Q: The target is a putative pterin-4-alpha-carbinolamine dehydratase from Frankiaceae.

Target sequence: MPTKLDTAEVTDALAALPGWLGDADRIQLRIMVDGDEADAISAEVMRTADEMDHHPVIDRGPGTVTFTVWTHSVGGVTNLDIELARRISALLRAAGVSY

Starting antibody Fv: VH: EVQLVESGGGLVQPGRSLRLSCTASGFTFSSYFMDWVRQAPGKGLEWVAEINSKSKGGHTEYAESVKGRFTISRDDSKSIVYLQMNSLRTEDTALYYCTRTQLVIRKEYLAKYMDVWGKGTTVTVSS VL: DIQMTQSPSSVSASVGDRVTITCRASQSIIDYLNWYQQKPGKAPKLLIYKASTLQSGVPSRFSGSGSGTDFTLTISSLQPEDFASYFCQQTYIPPWTFGGGTKVEME

In silico complex, binder last:
């Protein structure tokens, strides 16, 4: 059972997650990608989310992709959200995407 | 013909520095990730460092064992990747390979692998 | 770090044998698994990437399978030039760790 993290816990977690911003309600990362690269990264993030049974909201804008992560059942950020964010960042590093 | 040729290896005392070079030919060097992988005598392969293309931000990654001591860099005009190795330790003794690293990005497909390897250059760190 | 465990560490085999090498990841790497061959005194050579895709120029007797944590390299009919060491590598999460290797040697 995931437990909602408090503000101090989320602040500490975000210190180790460059580029991720947010608070105890949700955390978010925006990256500058487009075309096939945006499609490929979104698909690999979703494959990672499927493995964890925990999914981000993925929003596509002009030349951007934004990942928003929180745990709906508890109304905020949990350890599952922090782990998903860590894996998204790792996939981005593997693919050479700046953020 | 695609080639990677490493140079700059040698015998050095602990605490000293060396710079390895890897000269690439036969492909569009600027489009590829480049990596260093080492192999201690009689041991397996250990990834050391990676640098992406400058057009993708020039991002670098390092193995924990070398972080803070080694720096990977590239000169795309000369088609050379470098490994600056500072504060060398005996456990850094190995044959150092340079690799061309392919990143394949297609719709809903992503793969990464080292498709070309050099012959290696030997670094021996000994008192 | 994701640990990659290969087994067996060595296998003795004869020409014509079917050889199976396994690689296990300490956590799921989906299908981000590569296989390399290294002959004595030579640099490694890519055989298979993305778990099952055969690199150009690699004989069809080599095949790869698996996903998640468990992966297999198979040589369907061992040839004299296949006596070598074989390494798996994950490219899912940095660092890009290799397995410890499997030596295939003549019986």
């Amino acid at each position: 059972m995931p437990t909602k993290l408090d503000t101090a816990e989320v602040t500490d977690a975000l210190a180790a997650l460059p580029g991720w911003l947010g608070d105890a309600d949700r955390i978010q990362l925006r990256i500058m990608v487009d075309g096939d690269e945006a499609d490929a990264i979104s698909a690999e993030v979703m494959r990672t989310a499927d493995e964890m049974d925990h999914h981000p909201v993925i929003d596509r804008g002009p030349g951007t992709v934004t990942f928003t992560v929180w745990t709906h059942s508890v109304g905020g950020v949990t350890n599952l959200d922090i782990e998903l964010a860590r894996r998204i960042s790792a996939l981005l590093r593997a693919a050479g995407v700046s953020y | 013909e695609v080639q990677l040729v490493e140079s700059g290896g040698g015998l050095v005392q602990p605490g000293r520095s060396l710079r390895l070079s890897c000269t690439a030919s036969g492909f569009t060097f600027s489009s590829y990730f480049m990596d260093w992988v080492r192999q201690a005598p009689g041991k397996g392969l250990e990834w050391v460092a990676e640098i992406n293309s400058k057009s993708k931000g020039g991002h670098t990654e390092y193995a924990e064992s070398v972080k803070g001591r080694f720096t990977i860099s590239r000169d795309d005009s000369k088609s050379i990747v470098y490994l600056q190795m500072n504060s060398l330790r005996t456990e850094d003794t190995a044959l150092y390979y340079c690799t061309r690293t392919q990143l394949v990005i297609r719709k809903e497909y992503l793969a990464k692998y080292m498709d070309v390897w050099g012959k290696g250059t030997t670094v021996t760190v000994s008192s | 770090d994701i640990q990659m465990t290969q087994s067996p560490s060595s296998v003795s085999a004869s020409v014509g044998d079917r050889v199976t090498i396994t690689c296990r990841a300490s956590q799921s790497i989906i299908d981000y698994l590569n296989w390399y061959q290294q002959k004595p005194g030579k640099a490694p050579k890519l055989l298979i990437y993305k778990a099952s895709t055969l690199q150009s120029g690699v004989p069809s007797r080599f095949s790869g399978s698996g996903s998640g944590t468990d992966f297999t390299l198979t040589i369907s009919s061992l040839q004299p030039e296949d006596f070598a060491s074989y390494f798996c590598q994950q490219t899912y999460i940095p660092p890009w760790t290799f397995g410890g290797g499997t030596k295939v040697e003549m019986e």

A: Every structure and effect on binding discussed here is computed, not measured.

Q: With each chain numbered sequentially, what does light-chain K50N do?

A: Light-chain Lys50, in CDR-L2, only grazes target Glu44. Even so, the mutation is predicted to destabilize the complex greatly. No reliable binding pose emerges, but the lysine's charge may matter beside that acidic residue.

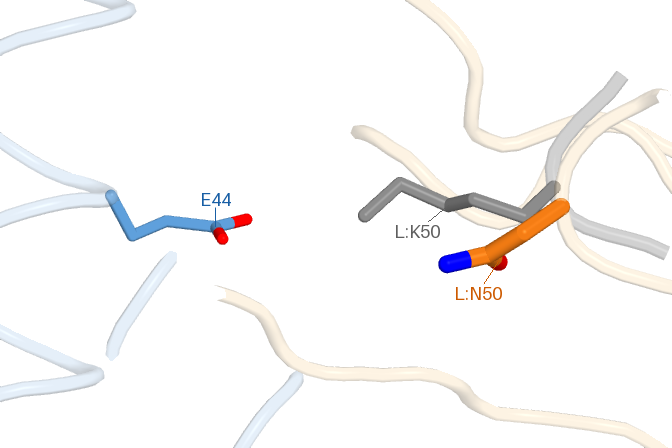
Light-chain K50N near target Glu44, with the old side chain gray, the new one orange and the target residue blue. Each close-up shows one of several predicted models, with close polar atoms joined by dashes; some don't hold up in repeat predictions, and the text doesn't count them.

Q: What about heavy-chain E108Y + light-chain I30V?

A: Glu108 in CDR-H3 rests on target Ala43 and has a backbone hydrogen bond with Arg47, while Ile30 in CDR-L1 lies against target Arg47 and Glu51. The pair is predicted to destabilize the complex. The tyrosine meets target Asp39 instead, and the shorter valine keeps only Arg47, so either could be responsible.

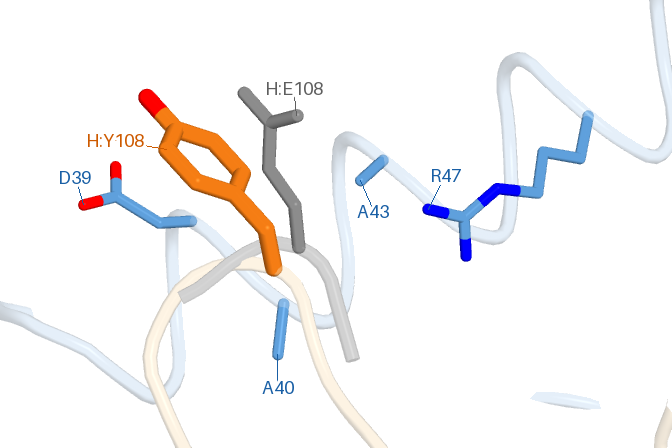
Heavy-chain E108Y with target Asp39, Ala40, Ala43 and Arg47.

Q: And light-chain I30L alone?

A: This reshapes the same side chain over target Arg47 and Glu51. It is predicted to stabilize the complex, and the design becomes the parent for further mutations. Leucine keeps both partners, so the contacts don't explain the gain. Branching farther from the backbone may fit better.

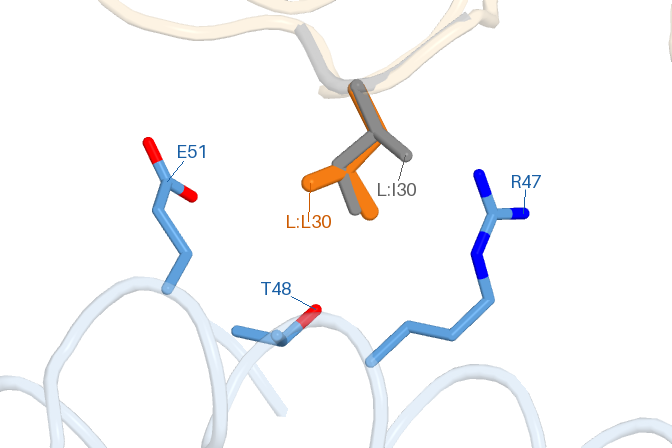
Light-chain I30L with target Arg47, Thr48 and Glu51.

Q: How does heavy-chain Y109F + L110I + light-chain L30I fare?

A: In CDR-H3, Tyr109 brushes target Ala40 and Glu44, and Leu110 leans on Glu44. Light-chain Leu30 covers target Arg47 and Glu51. Strong destabilization is predicted. Contacts change little, except that heavy-chain Ile110 adds target Ala40 and Ile41. Undoing I30L probably explains part of the loss, and the heavy-chain mutations the rest.

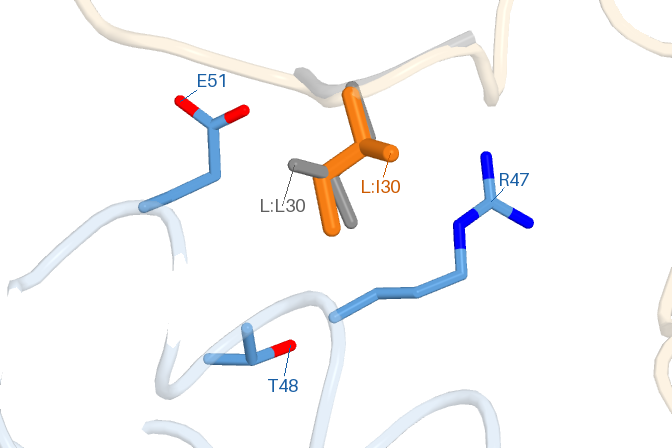
Light-chain L30I with target Arg47, Thr48 and Glu51.

Q: What happens with heavy-chain I105K + E108L + light-chain D31Y?

A: In CDR-H3, Ile105 touches target Glu37 and Glu108 touches target Ala43, while Asp31 in CDR-L1 forms a salt bridge with target Arg47. Together the mutations are predicted to destabilize the complex severely. Tyrosine cannot form that bridge, but without a dependable pose the cause stays open.

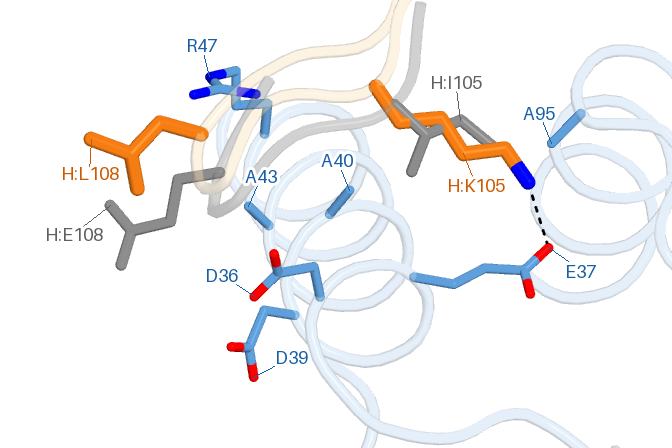
Heavy-chain I105K + E108L with target residues including Glu37, Ala43 and Arg47.

Q: And heavy-chain I105R by itself?

A: This replaces the isoleucine lying against target Glu37. The complex is predicted to be far less stable than the parent's, and the antibody cannot be placed with confidence. Although a nearby glutamate might seem to invite arginine, the spot probably needs compact, nonpolar packing.

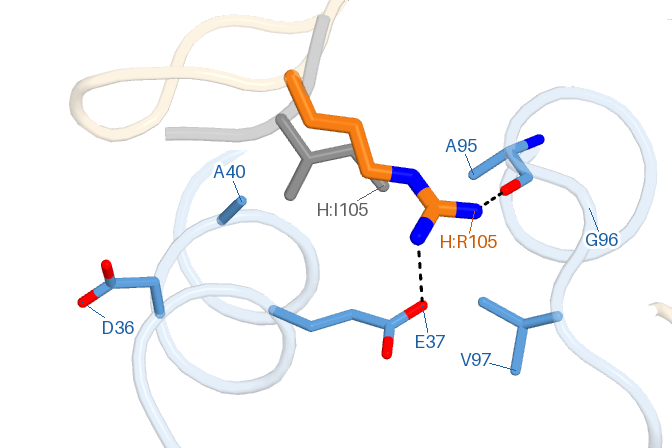
Heavy-chain I105R with target residues including Asp36, Glu37 and Ala95.

Q: What does heavy-chain H59A do?

A: His59 in CDR-H2 skims target Ser98. Predicted stability is essentially unchanged, and the parent stays. Alanine has no lasting contact, while heavy-chain Asn52 gains a hydrogen bond to the backbone of target Gly96. The histidine seems to contribute little.

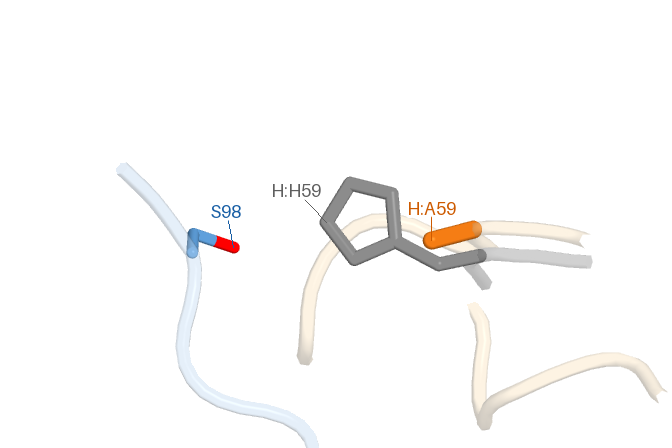
Heavy-chain H59A with target Ser98.

Q: How about heavy-chain R106H + light-chain S28R?

A: Arg106 in CDR-H3 lightly touches target Asp36 and Ala40, and Ser28 in CDR-L1 hydrogen-bonds to target Glu51. This combination is predicted to destabilize the complex. That is despite a salt bridge from light-chain Arg28 to Glu51 and new packing of light-chain Pro94 on target Arg93. The histidine keeps the faint contacts, but losing positive charge near Asp36 may outweigh those gains.

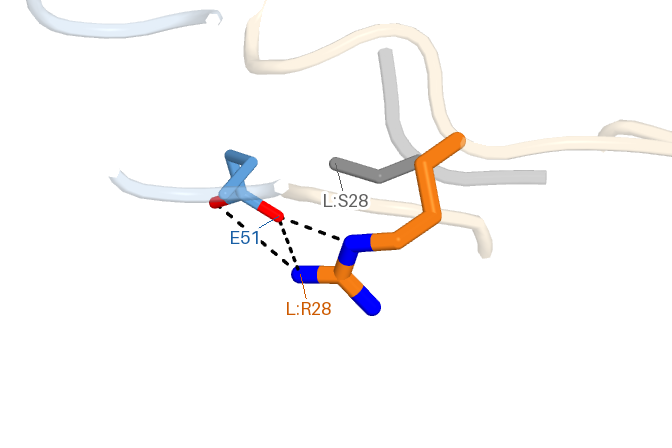
Light-chain S28R with target Glu51.

Q: What comes of heavy-chain N52W?

A: Asn52 in CDR-H2 hardly reaches target Gly96 in the parent. Tryptophan is predicted to stabilize the complex and is carried forward. Its broad ring spreads over target Arg93, Gly96 and Val97, where a helix gives way to a loop. That likely more than repays a lost contact between heavy-chain Leu110 and target Glu44.

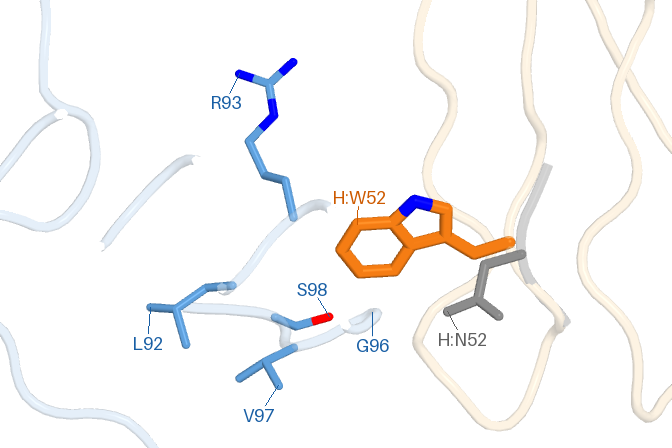
Heavy-chain N52W with target Leu92, Arg93, Gly96, Val97 and Ser98.

Q: And heavy-chain K112R + light-chain Y32L + Y92F?

A: All three old residues make hydrogen bonds: Lys112 in CDR-H3 to the backbone of target Ala94, Tyr32 in CDR-L1 to target Glu44, and Tyr92 in CDR-L3 to target Thr48. The prediction is a more stable complex, making this the parent.

The arginine bonds to the backbone of both target Arg93 and Ala94. The phenylalanine settles against target Arg87 and Leu91, and the leucine just reaches Leu91. Light-chain Leu30 trades target Glu51 for Thr48, and heavy-chain Leu110 regains Glu44. Extra backbone bonding and nonpolar packing may both help, though no single mutation can be credited.

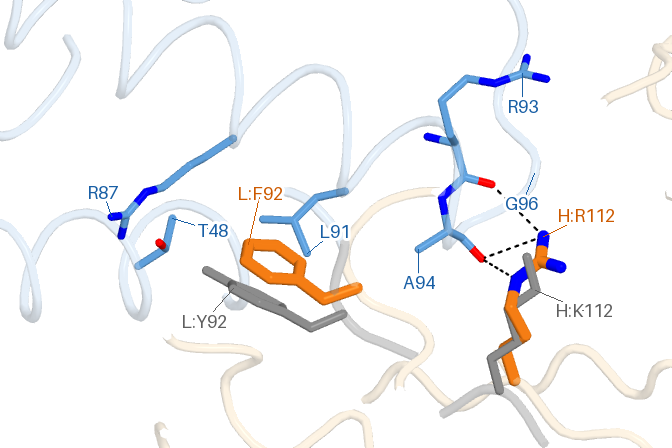
Light-chain Y92F + heavy-chain K112R with target residues including Thr48, Arg87, Leu91, Arg93 and Ala94.

Q: What about light-chain D31E + I93M?

A: Light-chain Asp31 pairs with target Arg47 but sits near the like-charged Glu44, and Ile93 in CDR-L3 rests on target Ala90. These mutations are predicted to stabilize the complex, and both are kept. The glutamate loses the salt bridge and remains near Glu44. The methionine stays on Ala90, now joined by light-chain Phe92. Better packing there is plausible, but the contacts give no clear explanation.

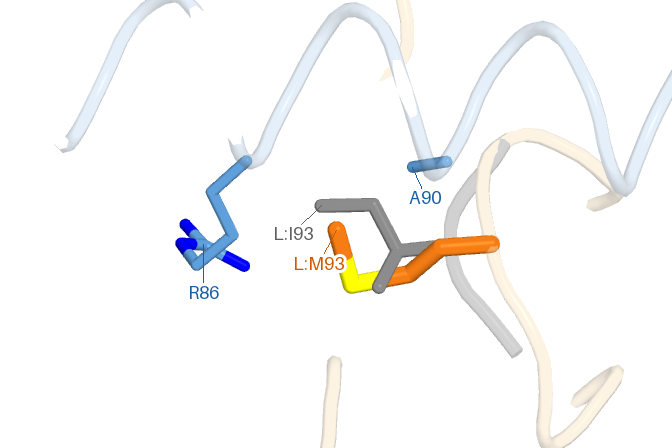
Light-chain I93M with target Arg86 and Ala90.

Q: How does heavy-chain F33K + K56G + light-chain T91F turn out?

A: Phe33 in CDR-H1 covers target Gly96. Lys56 in CDR-H2 has a salt bridge with target Glu37 and a backbone hydrogen bond with Ser98, and Thr91 in CDR-L3 grazes target Ala94. A large loss of stability is predicted, with no trustworthy pose. Removing the ring, breaking the bridge or crowding Ala94 could each contribute.

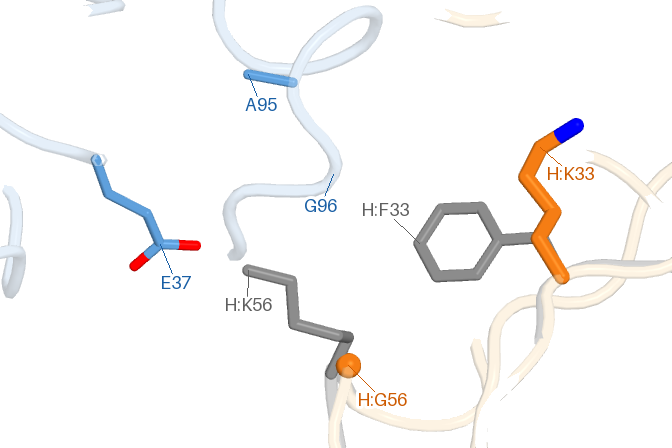
Heavy-chain K56G + F33K laid onto the parent's pose, with target Glu37, Ala95 and Gly96.

Q: And heavy-chain W52L + K56T + R112Q?

A: The tryptophan spans target Arg93 and Gly96 through Ser98, the lysine holds Glu37 and Ser98, and the arginine bonds to the backbone of Arg93 and Ala94. Replacing them is predicted to destabilize the complex sharply. The pose is uncertain, perhaps because a broad ring and two positive charges disappear together.

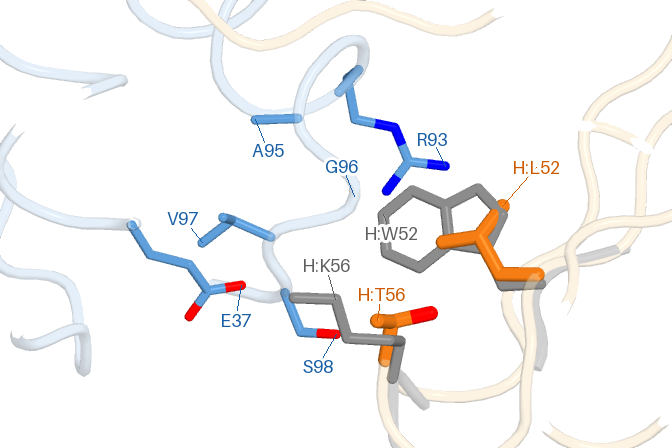
Heavy-chain W52L + K56T laid onto the parent's pose, with target residues including Glu37, Arg93, Gly96 and Ser98.

Q: What does heavy-chain L103M + I105P + L110H do?

A: In CDR-H3, Leu103 sits on target Ala95, Ile105 on Glu37, and Leu110 on Glu44, Ala94 and Ala95. The set is predicted to destabilize the complex greatly. Those contacts survive, and the histidine even adds hydrogen bonds to Glu44 and Ala94. However, heavy-chain Lys107 and Glu108 and light-chain Leu30 lose target Asp39, Ala43 and Thr48, respectively. Proline or histidine may distort how the loop sits.

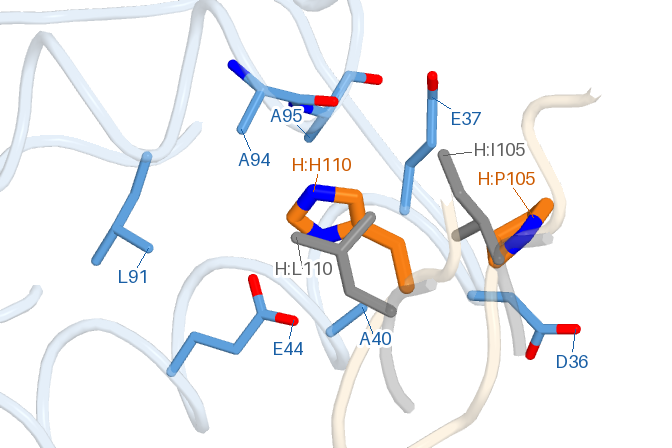
Heavy-chain L110H + I105P with target residues including Asp36, Glu37, Glu44 and Ala94.

Q: What about heavy-chain L103Y + K107E + Y109F?

A: In that same loop, Leu103 meets target Ala95, Lys107 lies against Asp39, and Tyr109 brushes Ala40. A much less stable complex is predicted. The phenylalanine still brushes Ala40, but the new tyrosine scarcely reaches Ala95, the glutamate only grazes target Asp36, and light-chain Phe92 loses target Ala90. Repulsion from the acidic patch and a poorly fitting ring are both possible causes.

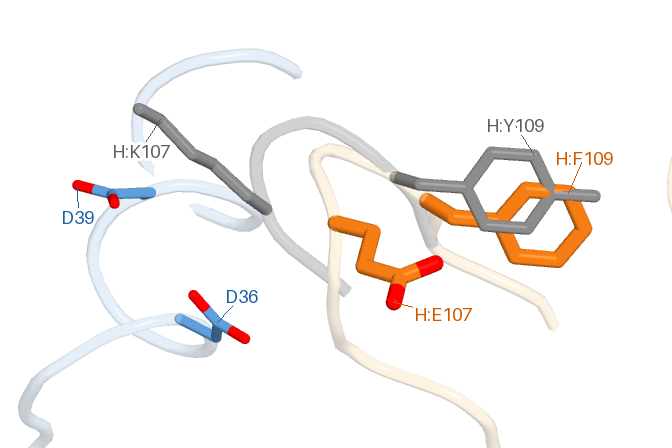
Heavy-chain K107E + Y109F with target Asp36 and Asp39.

Q: Which design comes out best overall?

A: The one carrying heavy-chain N52W + K112R and light-chain I30L + D31E + Y32L + Y92F + I93M. Its modelled interface is confident, and its complex is predicted to be far more stable than the starting one.

Final design: VH: EVQLVESGGGLVQPGRSLRLSCTASGFTFSSYFMDWVRQAPGKGLEWVAEIWSKSKGGHTEYAESVKGRFTISRDDSKSIVYLQMNSLRTEDTALYYCTRTQLVIRKEYLARYMDVWGKGTTVTVSS VL: DIQMTQSPSSVSASVGDRVTITCRASQSILELLNWYQQKPGKAPKLLIYKASTLQSGVPSRFSGSGSGTDFTLTISSLQPEDFASYFCQQTFMPPWTFGGGTKVEME

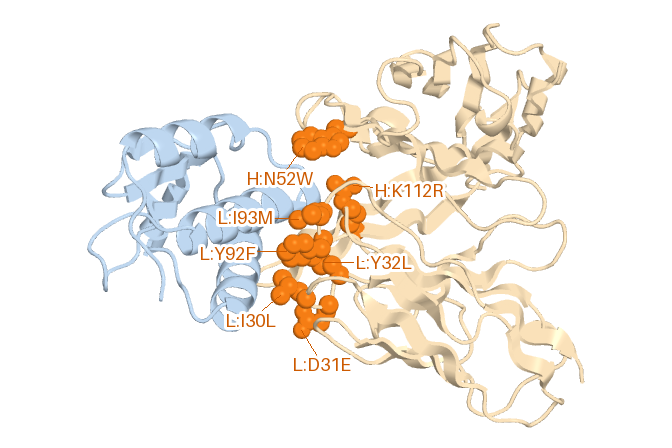
The whole final complex, with the target pale blue, the binder pale orange and side chains that differ from the start as orange spheres.

Q: What does this target want from a binder?

A: Around target Arg93 to Ser98, the predictions favor a broad aromatic at heavy-chain 52, alongside heavy-chain Phe33, light-chain Trp96 and a donor to the target backbone such as heavy-chain Arg112. Along the helices they favor nonpolar side chains: heavy-chain Leu103, Ile105 and Leu110, and light-chain Leu30, Phe92 and Met93. Of the retained mutations, only heavy-chain N52W and light-chain I30L are supported individually.

They also favor keeping the salt bridges from light-chain Lys50 to target Glu44, heavy-chain Lys56 to target Glu37, and heavy-chain Glu61 to target Arg93, though that last one is never varied. They argue against a long positive side chain at heavy-chain 105 and, less certainly, against removing positive charge near target Asp36 and Asp39. An added hydrogen bond or salt bridge does not ensure a predicted gain, especially when packing is lost elsewhere.